The target was the IS66 family insertion sequence element accessory protein TnpB, from bacteria.

Target sequence: MLSPTAHVQIYIAVDAVDMRKGFDGLAAVVRQQLRREPMSGELFVFLNRHRDRVKILYWDRSGWVIFYKRLERGSFKLPARPEPGQRALQLDAAELALLLEGIDLADAKRRPRWVPGSRRGALDPRANA

Starting minibinder sequence: MSSPKDLLLSLFKSSTDGEPKVAVWKEGGDSYVAMIGSKKGKSSIMVMQFRGKDPSDLGIDLEEAKEKLEKFLEEEDMTLEEFKAYVKEKIQ

All structures and effects on binding described here are computed predictions, plausible but not measured.

## Variant 1

Mutating binder Pro4 to Ser, Lys39 to Met, Arg51 to Lys and Lys90 to Arg was predicted to leave binding about the same. The binder shifted, losing its salt bridge to target Glu101 and some packing on target Phe67. New polar contacts with target Gly41, Asp60 and Lys69 may have compensated. The starting design remained the running best.

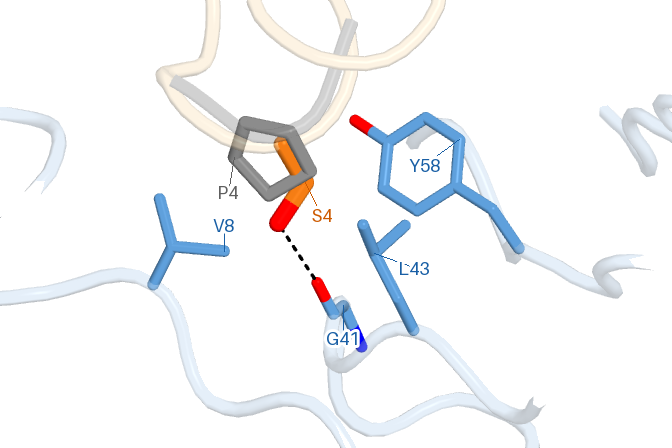
Pro4 to Ser, with the old side chain in gray, the new one in orange, and target Val8, Gly41, Leu43 and Tyr58 in blue. Each close-up shows one of several predicted models, with close polar atoms joined by dashes; the text follows the consensus of the predictions, so the two can differ.

## Variant 2

Leu8 to Val, in the binder's first helix, was predicted to impair binding. Leucine lay against a hydrophobic patch of target Leu43, Ile56, Tyr58 and Phe67, whereas valine reached only the aromatic residues. The shorter side chain probably left the patch underfilled.

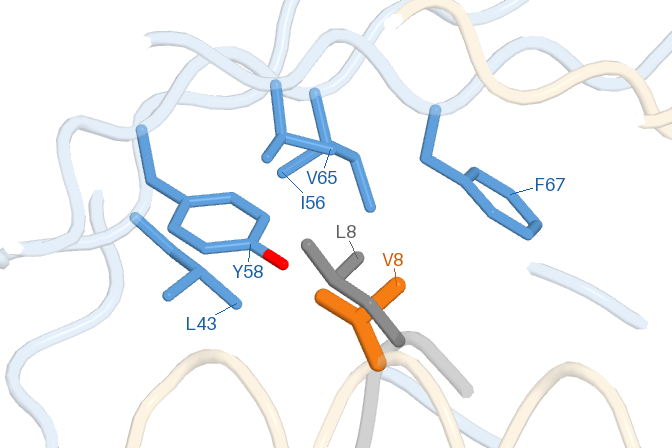
Leu8 to Val beside target Leu43, Ile56, Tyr58 and Phe67.

## Variant 3

Together, Leu8 to Gln, Leu11 to Phe and Gln49 to Ser were expected to hurt. Polar Gln8 made no lasting contact, although Phe11 reached target Ile56 and Phe67 and Ser49 kept glutamine's contacts. Losing Leu8 was again a likely cause.

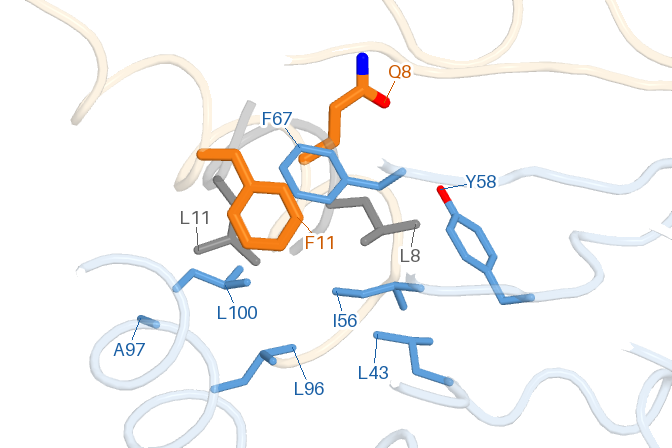
Leu11 to Phe and Leu8 to Gln near target Ile56, Phe67, Leu96 and Leu100.

## Variant 4

Val47 to Leu was predicted to be harmless but no improvement, and was not kept. Either residue, on the binder's third strand, rested against target Tyr68 and paired with its backbone, so the site seemed to tolerate an extra carbon.

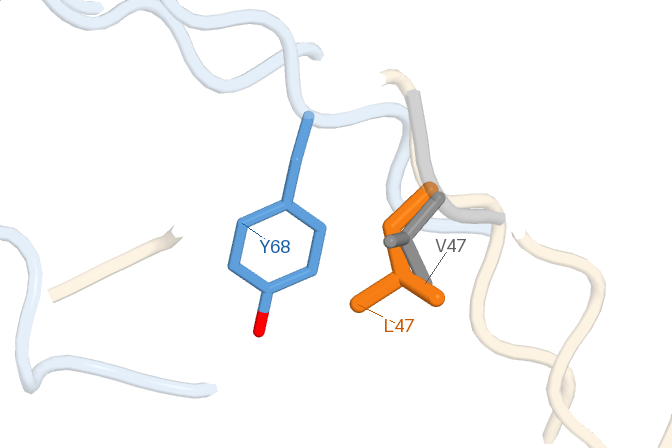
Val47 to Leu against target Tyr68.

## Variant 5

Lys42 to Arg made little difference to predicted binding. Lysine had only grazed target Arg73, while arginine hydrogen-bonded to the backbone of target Glu101 and Gly102. Such bonds may gain little when they replace bonds to water. The running best was unchanged.

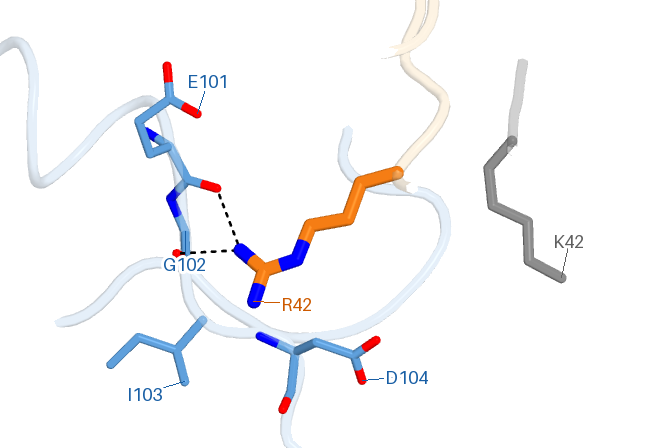
Lys42 to Arg near target Glu101 and Gly102, with the old binder overlaid on the new pose.

## Variant 6

With Met46 to Thr, the design was predicted to bind better and became the running best. Methionine had touched target Phe67 and Lys69 from the third strand. Threonine kept only Phe67, and binder Ser15 gained a hydrogen bond to Lys69. The smaller residue, whose branched shape suits strands, may have made room for that bond.

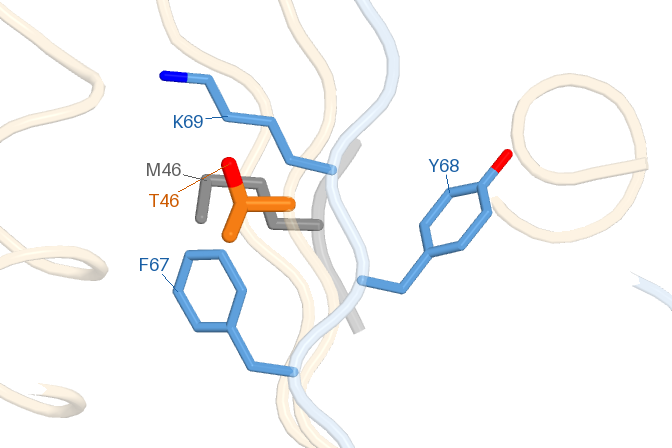
Met46 to Thr beside target Phe67, Tyr68 and Lys69.

## Variant 7

Lys26 to Glu, Lys42 to Arg, Ser43 to Lys and Gly52 to Asn were predicted to improve binding, and all were carried forward. Arg42 gained a hydrogen bond to the backbone of target Glu101, but that mutation alone had been neutral earlier. Lys43 paired with target Glu72 as serine had, Asn52 stayed at the fringe, and Glu26 made no stable contact. The contacts left the gain unexplained.

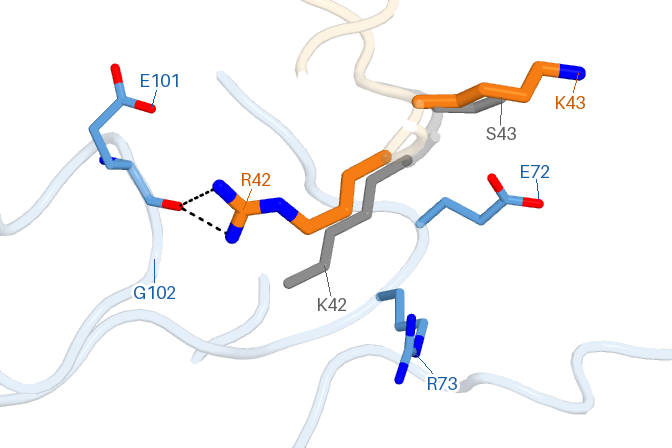
Lys42 to Arg and Ser43 to Lys near target Glu72, Arg73 and Glu101.

## Variant 8

Glu19 to Asp, Ala23 to Gly and Ile91 to Tyr were expected to help, and joined the running best. Near the binder's C terminus, Tyr91 kept isoleucine's contact with target Tyr68 and also reached target Lys55. A broad ring can lie along a lysine's carbon chain, which may explain the gain, though the other two mutations could have contributed without touching the target.

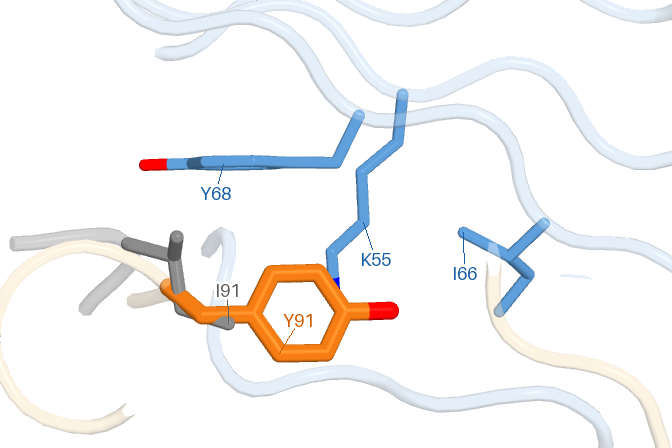
Ile91 to Tyr beside target Lys55, Ile66 and Tyr68.

## Variant 9

Ser14 to Leu, Gln49 to Val and Phe50 to Pro were predicted to be very harmful. The binder could no longer be placed reliably, so its new contacts were unknown. Gln49 had paired with the backbone of target Ile66, and Phe50 had covered target Val65. Proline lacks a backbone NH and plausibly disrupted this strand.

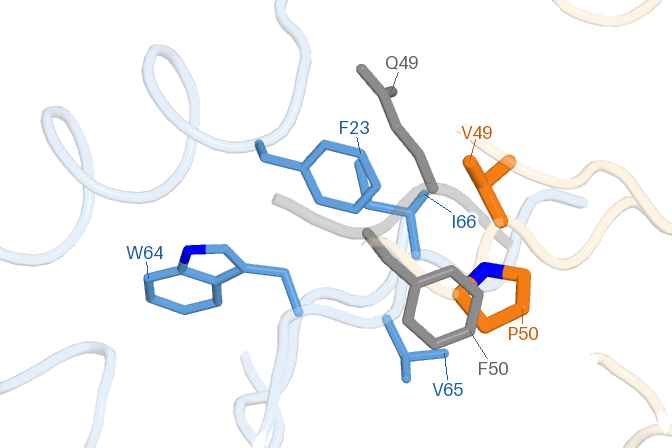
Gln49 to Val and Phe50 to Pro with target Phe23, Val65 and Ile66.

## Variant 10

A variant carrying Leu8 to Lys, Arg51 to Glu, Lys53 to His and Lys90 to Phe was predicted to bind far worse. Lys8 gave up most of the hydrophobic patch for a salt bridge to target Asp60, while position 53 lost its own bridge there. Binder Pro4 also left target Leu43 and Tyr58, suggesting a poorly seated helix.

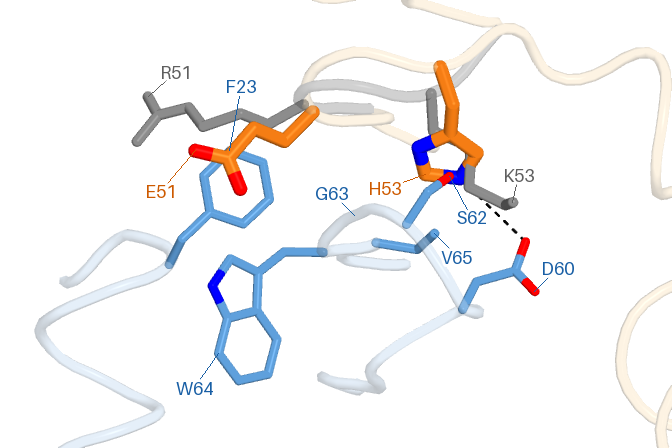
Lys53 to His and Arg51 to Glu near target Phe23, Asp60 and Trp64.

## Variant 11

Lys39 to Arg was expected neither to help nor to hurt, and was not retained. Both residues formed a salt bridge from the binder's second strand to target Glu101, so either positive side chain seemed to serve.

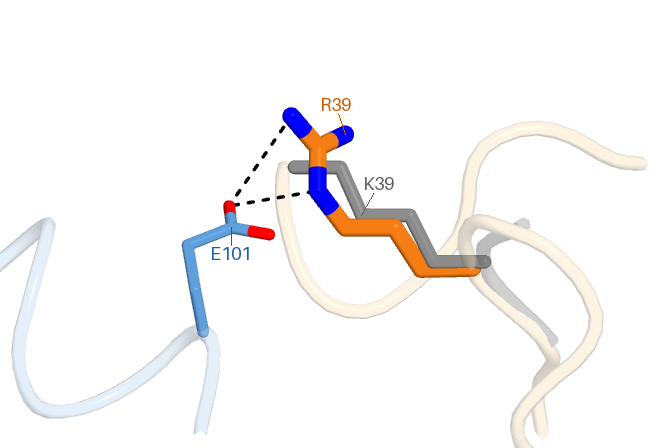
Lys39 to Arg beside target Glu101.

## Variant 12

Arg42 to Ser, Ile45 to Val, Phe50 to Lys and Arg51 to Glu were predicted to impair binding severely. Lys50 formed a salt bridge to target Asp60 as binder Lys53 lost its own, so the bridge merely changed hands. The cost may have lain in other lost contacts: position 42 with target Glu101, the side chain at 45 with target Arg70, and binder Phe12 with target Phe67.

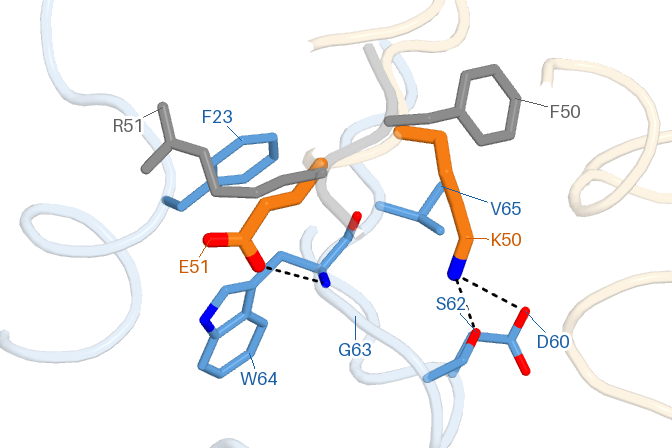
Arg51 to Glu and Phe50 to Lys near target Asp60, Trp64 and Val65.

## Variant 13

Predicted binding fell sharply with Lys39 to Asn, Val47 to Phe and Gln92 to Val. Phe47 and Val92 kept the existing contacts, but the short, neutral Asn39 lost the bridge to target Glu101. Binder Ser15, Arg42 and Lys43 also lost hydrogen bonds, suggesting that this end of the interface had loosened.

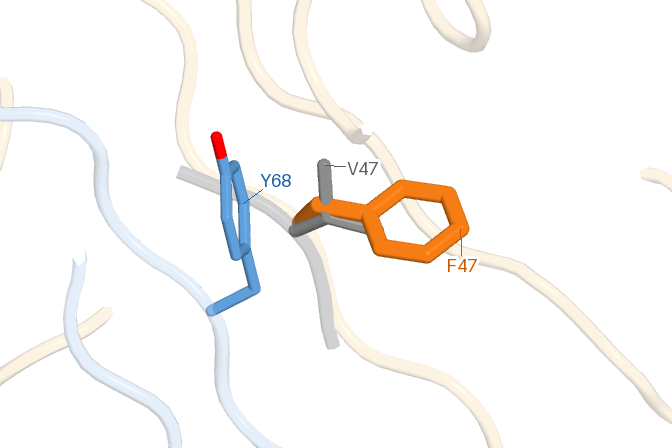
Val47 to Phe against target Tyr68.

## Variant 14

Arg42 to Lys, Ser44 to Asp, Ile45 to Glu and Arg51 to Trp were expected to hurt badly. Glu45 gained a salt bridge to target Arg70, and Trp51 leaned on target Trp64. These additions apparently could not offset binder positions 39 and 42 releasing target Glu101, and Phe12 leaving target Phe67.

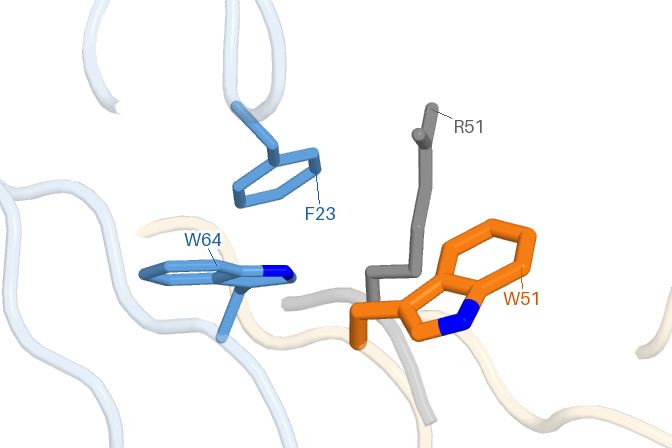
Arg51 to Trp beside target Phe23 and Trp64.

## Variant 15

The combination of Lys43 to Tyr, Thr46 to Phe and Tyr91 to Gln was predicted to bind much worse. Bulky Phe46 lay against target Lys69, as methionine had, and binder Ser15 lost its bond there, consistent with crowding. Tyr43 also lost the pairing with target Glu72 and Gln91 the contact with target Lys55, so no single mutation could be blamed.

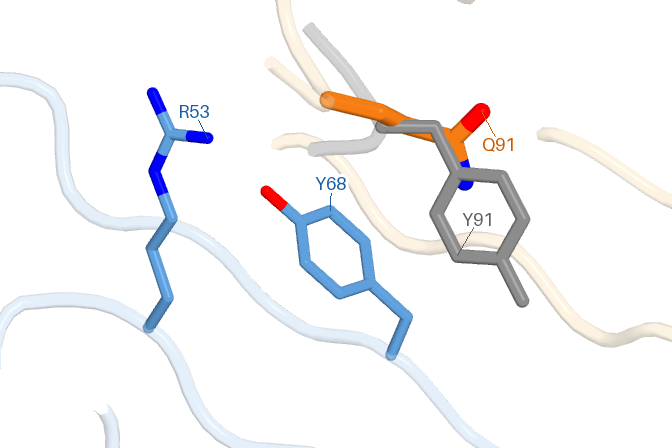
Tyr91 to Gln near target Arg53 and Tyr68, with the old binder overlaid on the new pose.

## Variant 16

Ser44 to Pro, Ile45 to Leu and Gln49 to Asn were predicted to be strongly harmful. Asn49 kept glutamine's contacts, but positions 44 and 45 stopped packing against target Leu71 and Arg70, and binder Lys39 and Arg42 let go of target Glu101. A proline may again have distorted the strand.

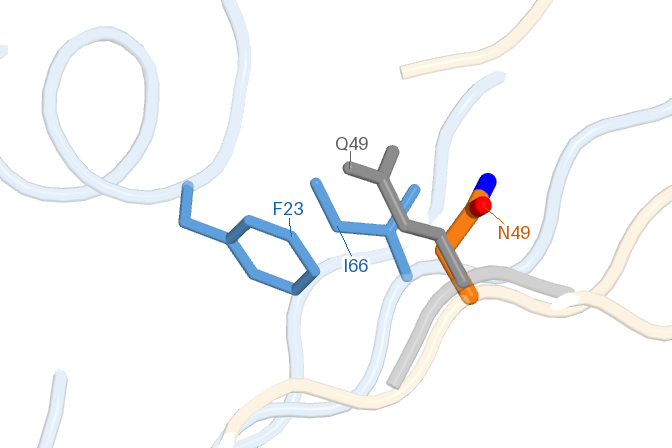
Gln49 to Asn beside target Phe23 and Ile66.

## Variant 17

Much worse binding was predicted for Phe12 to Leu, Lys39 to Val, Arg51 to Gln and Tyr86 to Trp. Leu12 only brushed target Phe67, and Val39 could not bridge to target Glu101. These losses seemed likelier causes than Gln51, which kept its backbone pairing, or Trp86, at a position with little contact to lose.

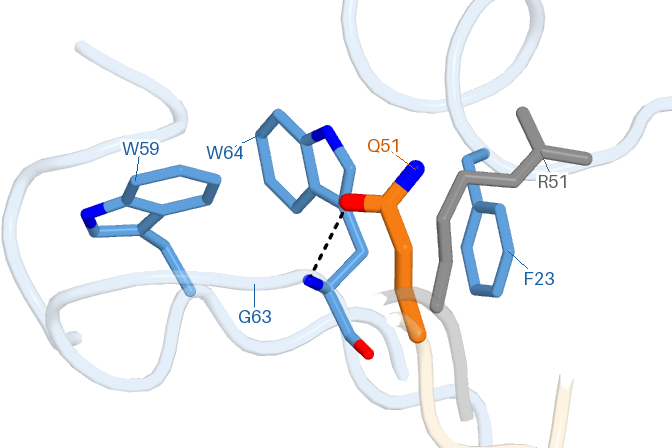
Arg51 to Gln near target Phe23, Trp59, Gly63 and Trp64.

## Variant 18

Ile45 to Glu, Gln49 to Met and Arg51 to Gln were predicted to impair binding. Backbone pairing survived and Gln51 added contacts around target Trp64, but Glu45 and Met49 no longer packed against target Arg70 and Phe23, respectively. Binder Phe12 and Lys39 also lost their partners, which probably added to the cost.

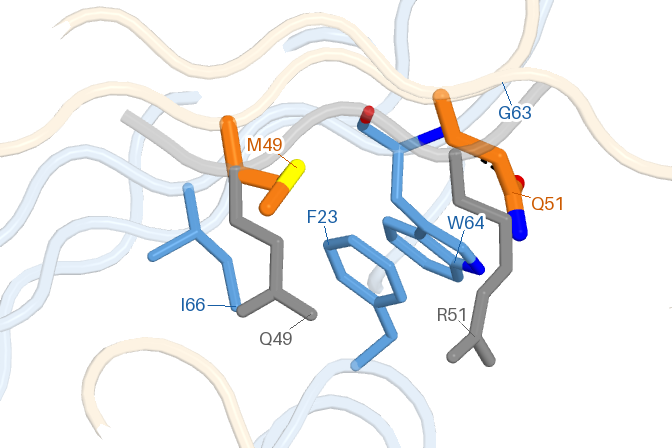
Arg51 to Gln and Gln49 to Met near target Phe23, Trp64 and Ile66.

## The final design

Variant 8 was the overall best, predicted to bind far better than the start and with a confidently modelled interface. It carried Glu19 to Asp, Ala23 to Gly, Lys26 to Glu, Lys42 to Arg, Ser43 to Lys, Met46 to Thr, Gly52 to Asn and Ile91 to Tyr.

Final sequence: MSSPKDLLLSLFKSSTDGDPKVGVWEEGGDSYVAMIGSKKGRKSITVMQFRNKDPSDLGIDLEEAKEKLEKFLEEEDMTLEEFKAYVKEKYQ

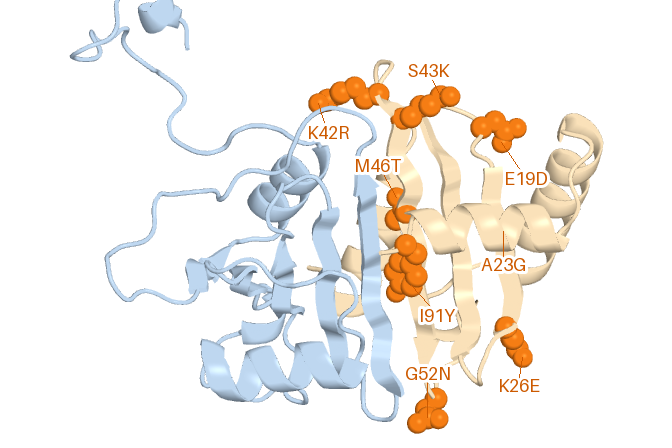
The final complex, with the target in pale blue, the binder in pale orange and side chains that differ from the start as orange spheres.

## What the target wanted

The predictions favored a binder strand whose positions 43, 45, 47, 49 and 51 paired with the target backbone from Glu72 to Trp64. Beside it, they favored a helix laying Leu8, Leu11 and Phe12 on the hydrophobic surface around target Phe67. A small threonine was preferred at binder position 46 and, less certainly, a tyrosine at 91. Positive side chains at 39 and 53 complemented target Glu101 and Asp60, although one shifted pose lost the Glu101 bridge at no net cost.

The predictions argued against shortening Leu8 and, on evidence from combined mutations, against polar residues at 8, a bulky ring at 46 and proline in the pairing strand. New salt bridges did not rescue variants that gave up established contacts elsewhere.